# Fitting a helical minibinder to a CoA-binding domain

A cysteine, the only sulfur-bearing residue of the site, lies in a loop of the target, a CoA-binding domain-containing protein. Around it, loops and helices mix nonpolar side chains with amides and charges.

Target sequence: MDQIISKILSSTKNIAVVGLSANPEKPSHDVARFMQNRGFRIIPVNPNEQMILGETSYPTLSAIPFEVDLVNIFRKPEDCGELVAEATQLKVKHIWLQLGIVNEQAQAIAEQAKIDFVMNHCLKIEYLRLHNA

Starting minibinder, 93 residues: SEQAHQELAQAMFDIFVAGGYTLAELKPLFLKAVKAQLEKLGLEFTPLAQEIFDTAFKVYPQDEDERDDLDYARRIIRSMADTFMSVVETENQ

This is the structural model for those sequences.
């Protein structure tokens, strides 16, 4: 697990954050802001907002007009299979489901597409762990 | 250790099932359980540990009314405990 997490963190330049909230108290916003402050480009994916963290928000992953390195998903577990399938068709490099989000079907989809997959982990926590060890 | 992870998760879950707590009330109770577990193991509660706790606690949903809330709460609490203990154990190596 640490090898795949380290690979993802070292090779990622932009992060599409699916379910990124405009509310600073939400975990999606906290994590995205933290990663942005560390030099990662944040691409919000939220159909109810036009801009989050100073970045244009897209209604879907497929609406993003450029290549995405990492898809970080903050959605209900039952929504993740469809989202991961969409991400694999866009040929993103890595897929990451937030801490507390587990979906074995989504995992199988990413594995069949040979895309790096992490679930039930927090990007911010793993970044802190690997850069403070 | 796996036992330390399970003990923390159970302590936090026992606080949750006691019921009637708001998030504002629940957070300091969880923090007390975390600090007690670290003290039991002779581990320091560092500024990094505080940041990990604060970040992980945000995962816990306050106001979702779901039919299987107990199962979901147990899963989230276990994930929080495992994540916290893993980071702190690594930091103290």
């Amino acid at each position: 697990m640490d090898q795949i997490i380290s690979k993802i963190l070292s090779s990622t330049k932009n992060i599409a954050v699916v379910g990124l909230s405009a509310n600073p108290e939400k975990p999606s916003h906290d994590v995205a802001r933290f990663m942005q402050n560390r030099g990662f480009r944040i691409i919000p994916v939220n159909p109810n907002e036009q801009m989050i963290l100073g970045e244009t928000s897209y209604p879907t992953l497929s609406a993003i007009p450029f290549e995405v390195d990492l898809v970080n998903i903050f959605r209900k577990p039952e929504d993740c299979g469809e989202l991961v399938a969409e991400a694999t068709q866009l040929k993103v490099k890595h897929i990451w489901l937030q801490l507390g989000i587990v979906n074995e079907q989504a995992q199988a989809i990413a594995e069949q597409a040979k895309i790096d997959f992490v679930m039930n982990h927090c990007l911010k926590i793993e970044y802190l762990r690997l850069h403070n060890a | 250790s796996e036992q330390a992870h399970q003990e923390l998760a159970q302590a936090m879950f026992d606080i949750f099932v006691a019921g009637g707590y708001t998030l504002a009330e629940l957070k300091p109770l969880f923090l007390k359980a975390v600090k007690a577990q670290l003290e039991k193991l002779g581990l320091e509660f560092t500024p990094l540990a505080q940041e990990i706790f604060d970040t992980a606690f945000k995962v816990y949903p306050q106001d979702e009314d779901e039919r299987d809330d107990l199962d979901y709460a147990r899963r989230i609490i276990r994930s929080m405990a495992d994540t916290f203990m893993s980071v702190v154990e690594t930091e103290n190596q």

The binder meets the target with helices 3 and 5. Each trial is compared with the baseline, the best design up to that point. All structures and outcomes are computed, and none is confirmed by experiment.

## Trial 1: p.Glu51Trp

Binder Glu51, in helix 3, rests against target Leu128. With p.Glu51Trp, the predicted interaction suffers severely. The variant cannot be placed reliably on the target, so its contacts are unknown. The indole may simply be too bulky here.

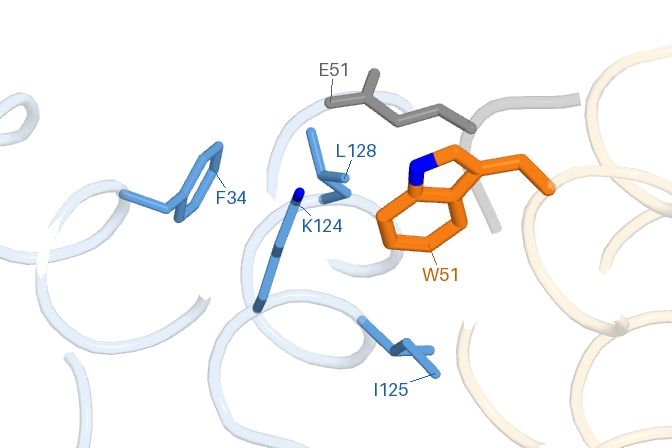
The p.Glu51Trp edit, with the old side chain gray, the new one orange, and target Phe34, Lys124, Ile125 and Leu128 blue. The close-ups each come from a single predicted structure, whose polar contacts are dashed; the description keeps to bonds found in a majority of the models.

## Trial 2: p.Val59Tyr

Binder Val59, in helix 3, touches only target Leu99. Incorporating p.Val59Tyr is predicted to boost affinity, and the variant becomes the baseline.

Tyrosine keeps Leu99, reaches target Pro27, Phe74 and Cys122, and hydrogen-bonds to Gln98. The ring probably fills a hollow that valine cannot span. This apparently outweighs the loss of binder Lys58's salt bridge to target Asp30 and binder Ile76's contact with target Gly100.

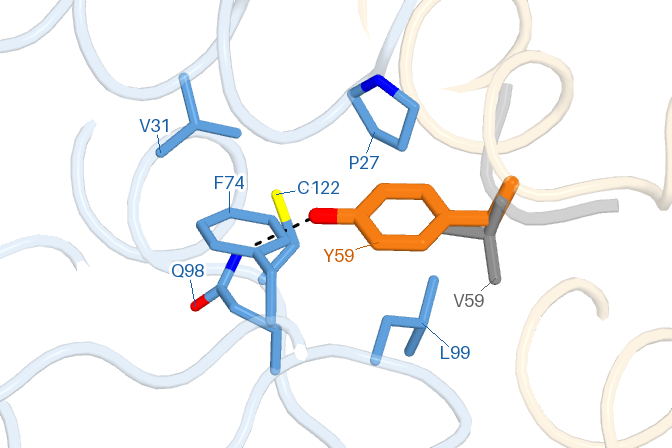
The p.Val59Tyr edit among target Pro27, Phe74, Gln98, Leu99 and Cys122.

## Trial 3: p.Tyr59Phe

This edit removes the hydroxyl from binder Tyr59, the hydrogen-bond partner of target Gln98. In the variant, modelled binding is about as strong as in the baseline, which keeps tyrosine. Phenylalanine touches the same neighbors, suggesting that the ring matters more than the hydroxyl. Binder Lys58 also regains its salt bridge, and binder Arg75 meets target Val102.

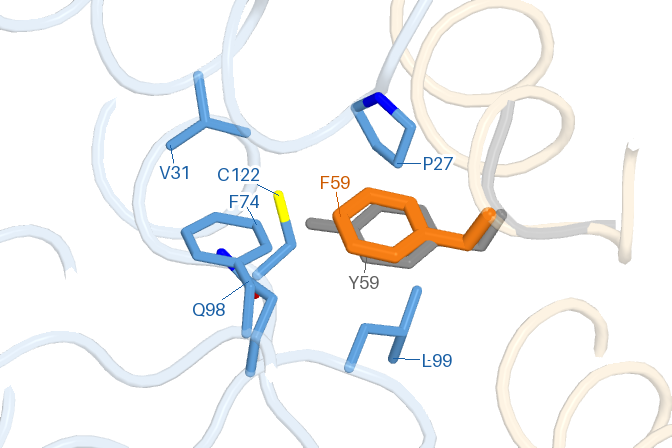
The p.Tyr59Phe edit beside target Pro27, Phe74, Gln98 and Leu99.

## Trial 4: p.Thr55Ile and p.Lys58Arg

In helix 3, binder Thr55 lies against target Lys124 and Ile125, hydrogen-bonding to the lysine, while binder Lys58 touches target Pro27 and Asp30. Carrying both edits, the modelled complex appears less stable than the baseline, and neither is kept.

Ile55 preserves the packing but loses the hydrogen bond. Arg58 forms a salt bridge with Asp30 and bonds to the backbone of target Pro24, yet approaches the like charge of target Arg33. Elsewhere, binder Ile52 leaves target Leu128, and binder Arg75 meets target Pro77. The lost hydrogen bond is a plausible cost, but this trial cannot separate the edits.

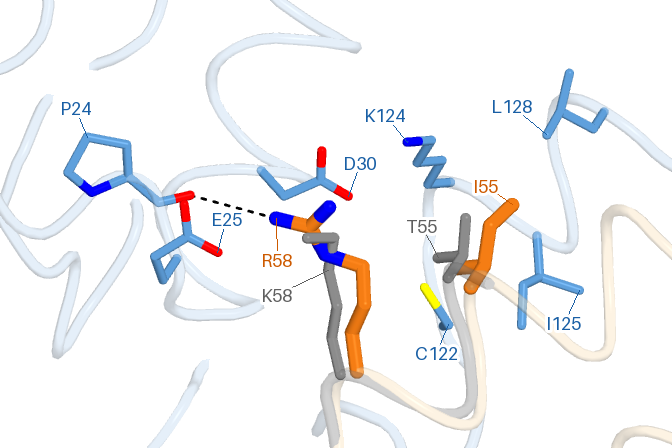
The p.Thr55Ile and p.Lys58Arg edits with target Pro24, Asp30, Lys124 and Ile125.

## Trial 5: p.Lys58Val

Binder Lys58, lying along target Pro27 and Asp30, becomes a short, uncharged valine. Modelling suggests that the binder retains its affinity, and the baseline stands. Valine keeps both contacts, although binder Tyr59 loses touch with target Phe74. A positive charge seems dispensable here.

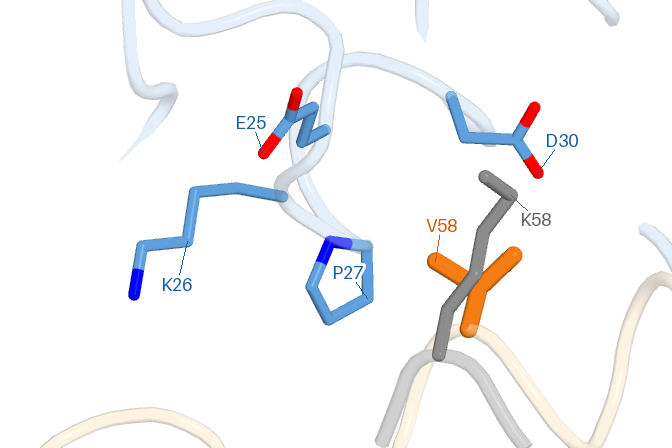
The p.Lys58Val edit near target Pro27 and Asp30.

## Trial 6: p.Tyr59Leu and p.Thr83Phe

Binder Tyr59 occupies the hollow by target Leu99, and binder Thr83, in helix 5, touches target Ile125. With both replaced, the predicted interaction suffers greatly, and the pair is dropped. No dependable arrangement of the complex emerges. Losing the ring at 59, crowding at 83, or both could be responsible.

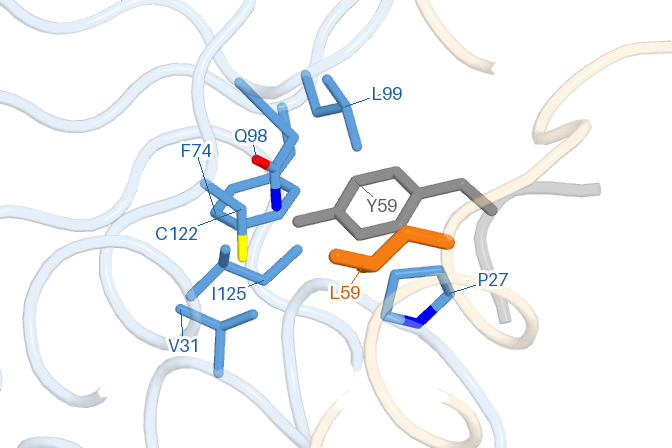
The p.Tyr59Leu edit with target Pro27, Phe74, Leu99, Cys122 and Ile125.

## Trial 7: p.Ala49Met and p.Thr83Gln

Binder Ala49, in helix 3, has no lasting contact with the target, and Thr83 reaches only target Ile125. Incorporating both edits is expected to boost affinity, and both join the baseline.

Met49 likewise stays out of the interface. Gln83 keeps Ile125, adds target Leu99 and His121, and hydrogen-bonds to Glu126 and the Cys122 backbone. An amide can both donate and accept hydrogen bonds, which suits these partners. The contacts point to glutamine, but an indirect contribution from methionine cannot be excluded.

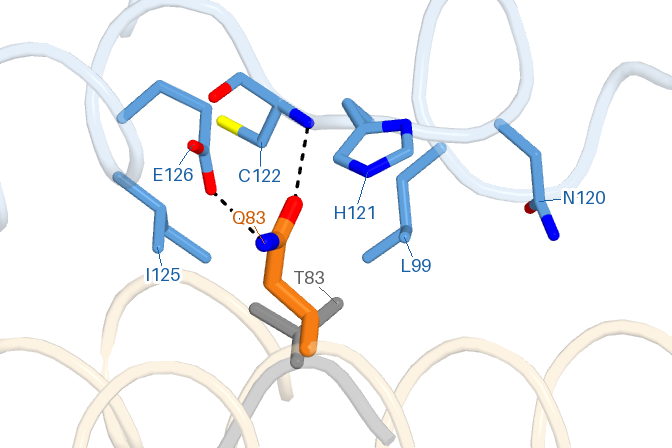
The p.Thr83Gln edit among target Leu99, His121, Cys122, Ile125 and Glu126.

## Trial 8: p.Tyr59Ile

Binder Tyr59 spans target Pro27, Phe74, Gln98, Leu99 and Cys122. In the p.Tyr59Ile variant, predicted binding is weaker than in the baseline, so tyrosine stays.

Isoleucine, like valine, reaches only Leu99. Binder Lys58 trades target Pro27 for the Asp30 salt bridge. At target Gly100, binder Ile76 regains contact while binder Arg75 loses a hydrogen bond to the backbone. A branched aliphatic side chain apparently lacks the ring's reach and broad face.

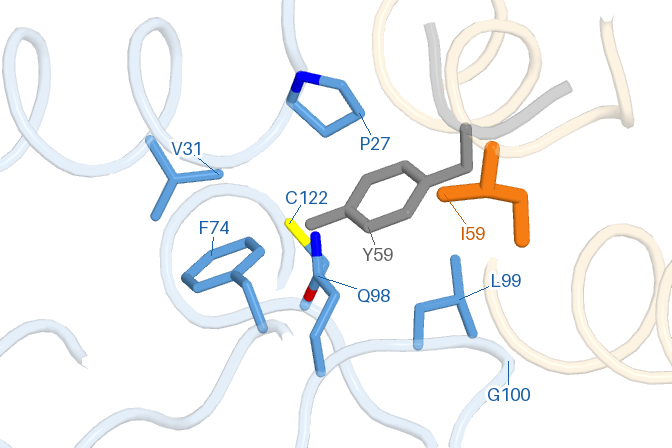
The p.Tyr59Ile edit with target Pro27, Phe74, Leu99 and Gly100.

## Trial 9: p.Tyr59Phe

Binder Tyr59, bonded to target Gln98, again loses its hydroxyl, now with Met49 and Gln83 present. The computed complex appears about as stable as the baseline, which is retained. Phenylalanine covers the same surface, Gln98 included, again suggesting that the hydrogen bond is optional.

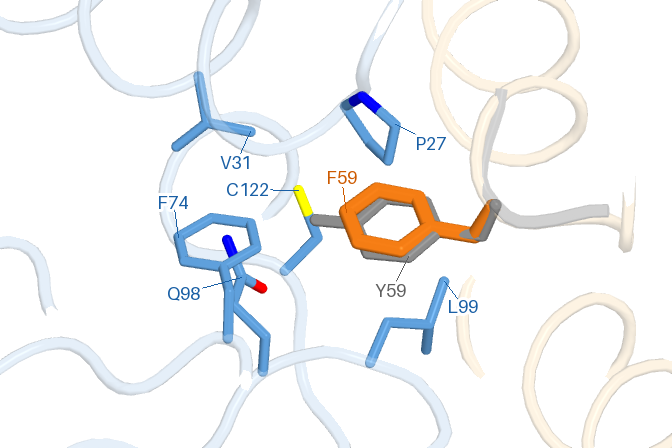
The p.Tyr59Phe edit among target Phe74, Gln98, Leu99 and Cys122.

## Trial 10: p.Tyr59Arg and p.Gln83Glu

Charged residues replace binder Tyr59, in its largely nonpolar hollow, and binder Gln83, the partner of target Glu126. Modelling suggests a large loss of affinity, and neither edit is kept.

Arg59 engages only target Leu99, through packing and a backbone hydrogen bond. Glu83 preserves most of glutamine's contacts but sets a negative charge beside Glu126 where a hydrogen bond used to be. Binder Lys58 leaves target Pro27, and binder Ile76 meets target Gly100. Both a poorly filled hollow and charge repulsion may contribute, in unknown shares.

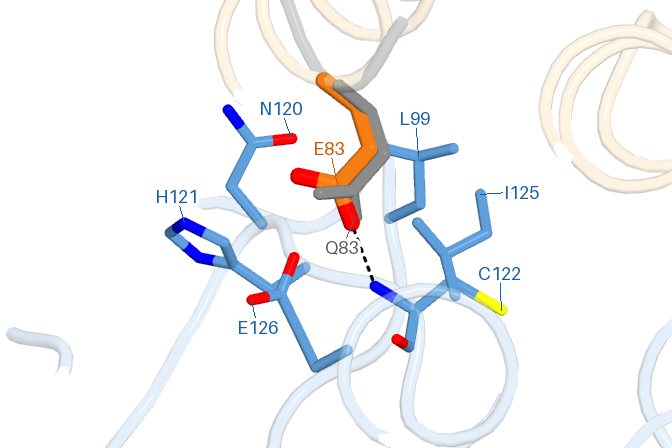
The p.Gln83Glu edit near target His121, Cys122 and Glu126.

## Trial 11: p.Tyr59Phe and p.Arg75Ala

Binder Tyr59 hydrogen-bonds to target Gln98, and binder Arg75, in helix 5, to the backbone of target Gly100. The predicted interaction is essentially unaffected by the pair of edits, leaving the baseline in place. Phe59 sits as before, while Ala75 makes no consistent contact. Since phenylalanine alone is neutral, the arginine's bond probably adds little.

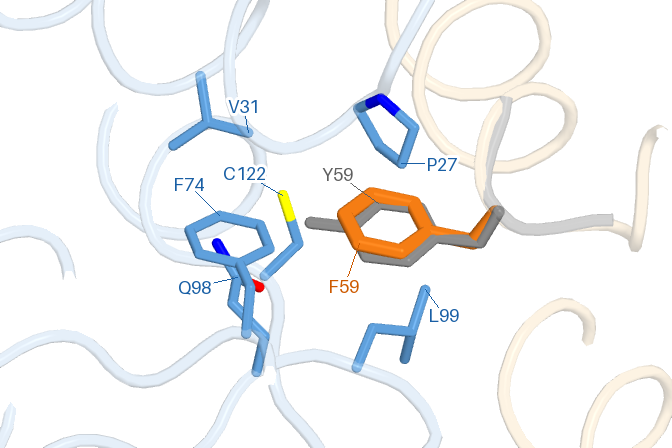
The p.Tyr59Phe edit with target Pro27, Gln98 and Leu99.

## Trial 12: p.Lys58Arg and p.Tyr59Phe

Binder Lys58 touches target Pro27 and Asp30, next to the hollow holding binder Tyr59. Incorporating both edits is not expected to alter affinity appreciably, and neither is carried forward.

Phe59 keeps the ring contacts. Arg58 forms a salt bridge with Asp30 and bonds to the backbone of target Glu25, gains perhaps offset by nearby target Arg33. Its tolerance here casts suspicion on p.Thr55Ile in trial 4, although the backgrounds differ.

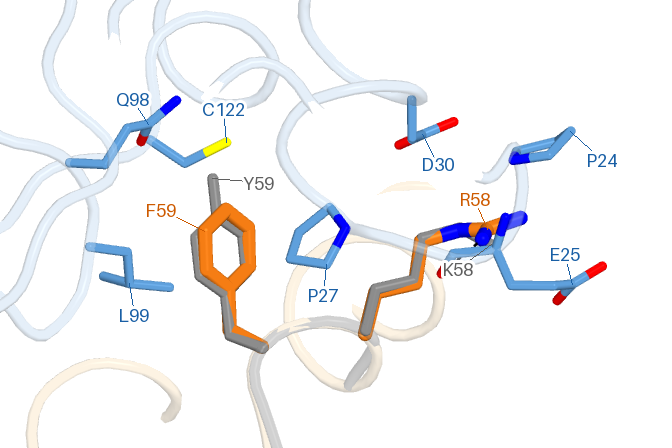
The p.Lys58Arg and p.Tyr59Phe edits with target Glu25, Pro27, Asp30 and Leu99.

## Trial 13: p.Glu51Ser

This edit shortens binder Glu51, which leans on target Leu128. In the variant, computed binding is weaker than in the baseline, so glutamate remains. Serine has no stable contact with the target, suggesting that glutamate's methylene groups supply useful packing against the leucine.

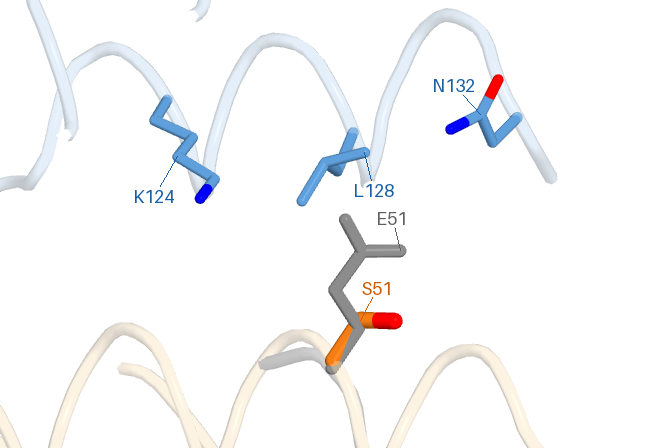
The p.Glu51Ser edit near target Lys124, Leu128 and Asn132.

## Trial 14: p.Ser79His

Binder Ser79, in helix 5, touches target Leu99 and hydrogen-bonds to Asn120. Carrying p.Ser79His, the modelled complex appears less stable than the baseline, and serine is kept.

Histidine contacts target Leu99 and His121 and bonds to the Asn120 backbone, but binder Gln83 loses its own packing against Leu99 and His121. Binder Leu48 replaces Ile52 against target Leu128, and binder Tyr72 and Arg75 settle against target Gly100. The larger side chain probably competes with Gln83, one helical turn away.

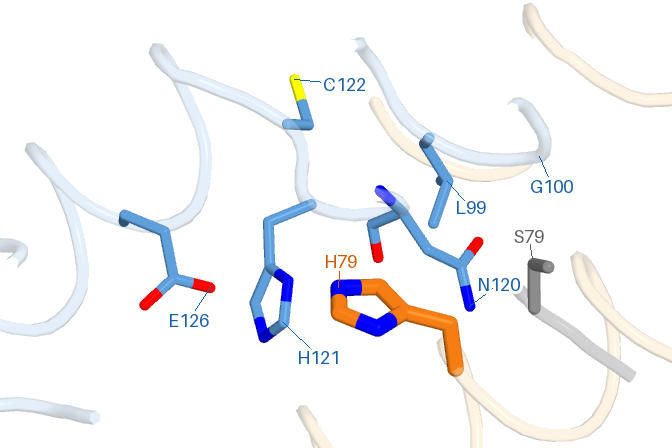
The p.Ser79His edit among target Leu99, Asn120 and His121.

## Trial 15: p.Ile52Val

Binder Ile52, in helix 3, contacts target Ile125 and Leu128. Modelling suggests that the binder gains affinity upon p.Ile52Val, which enters the baseline. Valine touches only Ile125, while binder Leu48 takes up Leu128. Removing one carbon may let the helices seat more comfortably, though the contacts alone do not explain the gain.

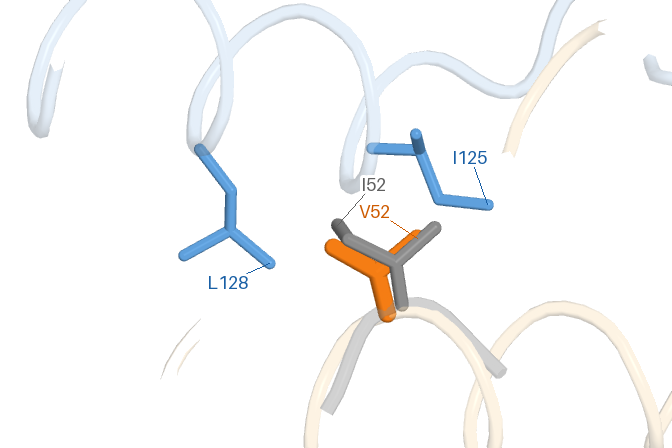
The p.Ile52Val edit beside target Ile125 and Leu128.

## Trial 16: p.Phe16His and p.Lys58Gln

Binder Phe16, in helix 1, has no persistent target contact, while Lys58 lies against target Pro27 and Asp30. In the double variant, predicted binding is stronger than in the baseline, and both edits are adopted.

His16 remains outside the interface. Gln58 keeps both contacts and adds a hydrogen bond to Asp30. A neutral amide may engage that acid without repelling target Arg33, but neither edit is tested alone, so the gain belongs to the pair.

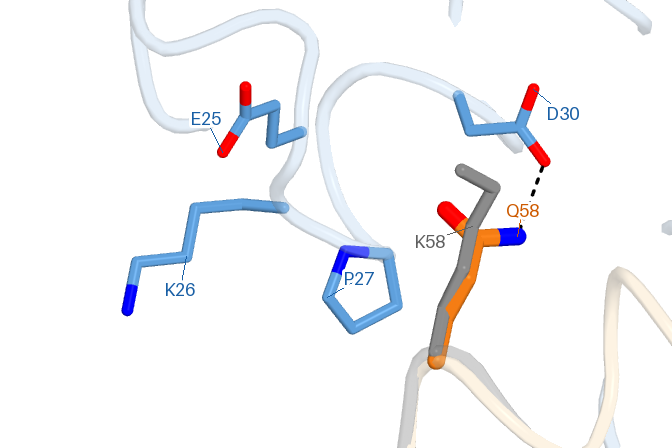
The p.Lys58Gln edit near target Lys26, Pro27 and Asp30.

## Trial 17: p.Ala4Asp and p.Glu51Gln

Binder Ala4, in helix 1, lies outside the interface, and Glu51 rests on target Leu128. With both edits, the computed interaction is about unchanged, and the baseline holds. Asp4 finds no regular partner on the target, while Gln51 preserves the leucine contact. Size therefore seems to matter more than charge at 51.

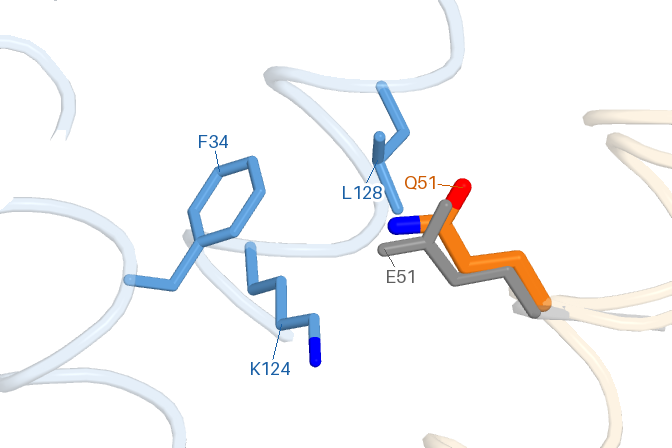
The p.Glu51Gln edit with target Phe34, Lys124 and Leu128.

## The resulting design and the target's preferences

The best design is the trial 16 variant, predicted to bind far better than the start. It carries p.Phe16His, p.Ala49Met, p.Ile52Val, p.Lys58Gln, p.Val59Tyr and p.Thr83Gln.

Final sequence: SEQAHQELAQAMFDIHVAGGYTLAELKPLFLKAVKAQLEKLGLEFTPLMQEVFDTAFQYYPQDEDERDDLDYARRIIRSMADQFMSVVETENQ

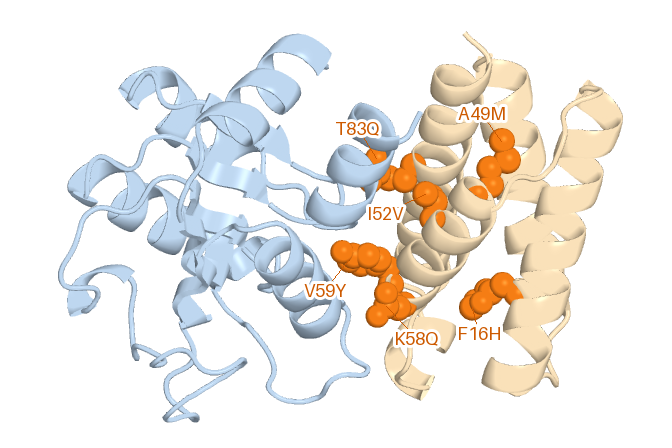
The final complex, with the target pale blue, the binder pale orange, and side chains that differ from the start as orange spheres.

On binder helix 3, the predictions favor an aromatic ring at 59, either tyrosine or phenylalanine, against target Pro27, Leu99 and Cys122. Along target Lys124, Ile125 and Leu128, they favor glutamate or glutamine at 51, valine over isoleucine at 52, and probably a hydrogen-bonding threonine at 55. Position 58 tolerates varied side chains, with glutamine facing target Asp30 in the best design.

On helix 5, they favor a small serine at 79 for target Asn120 and, on the evidence of paired edits, glutamine at 83 for target Glu126 and the Cys122 backbone. Binder Leu48, Val87 and Thr90 complete the interface around target Leu128, Arg129 and Asn132, but their alternatives are untested.

The predictions disfavor very large or very small residues at 51, branched aliphatic residues at 59, and bulk at 79. Less certainly, because these edits come in pairs, they argue against arginine at 59, isoleucine at 55, and an acid or aromatic ring at 83.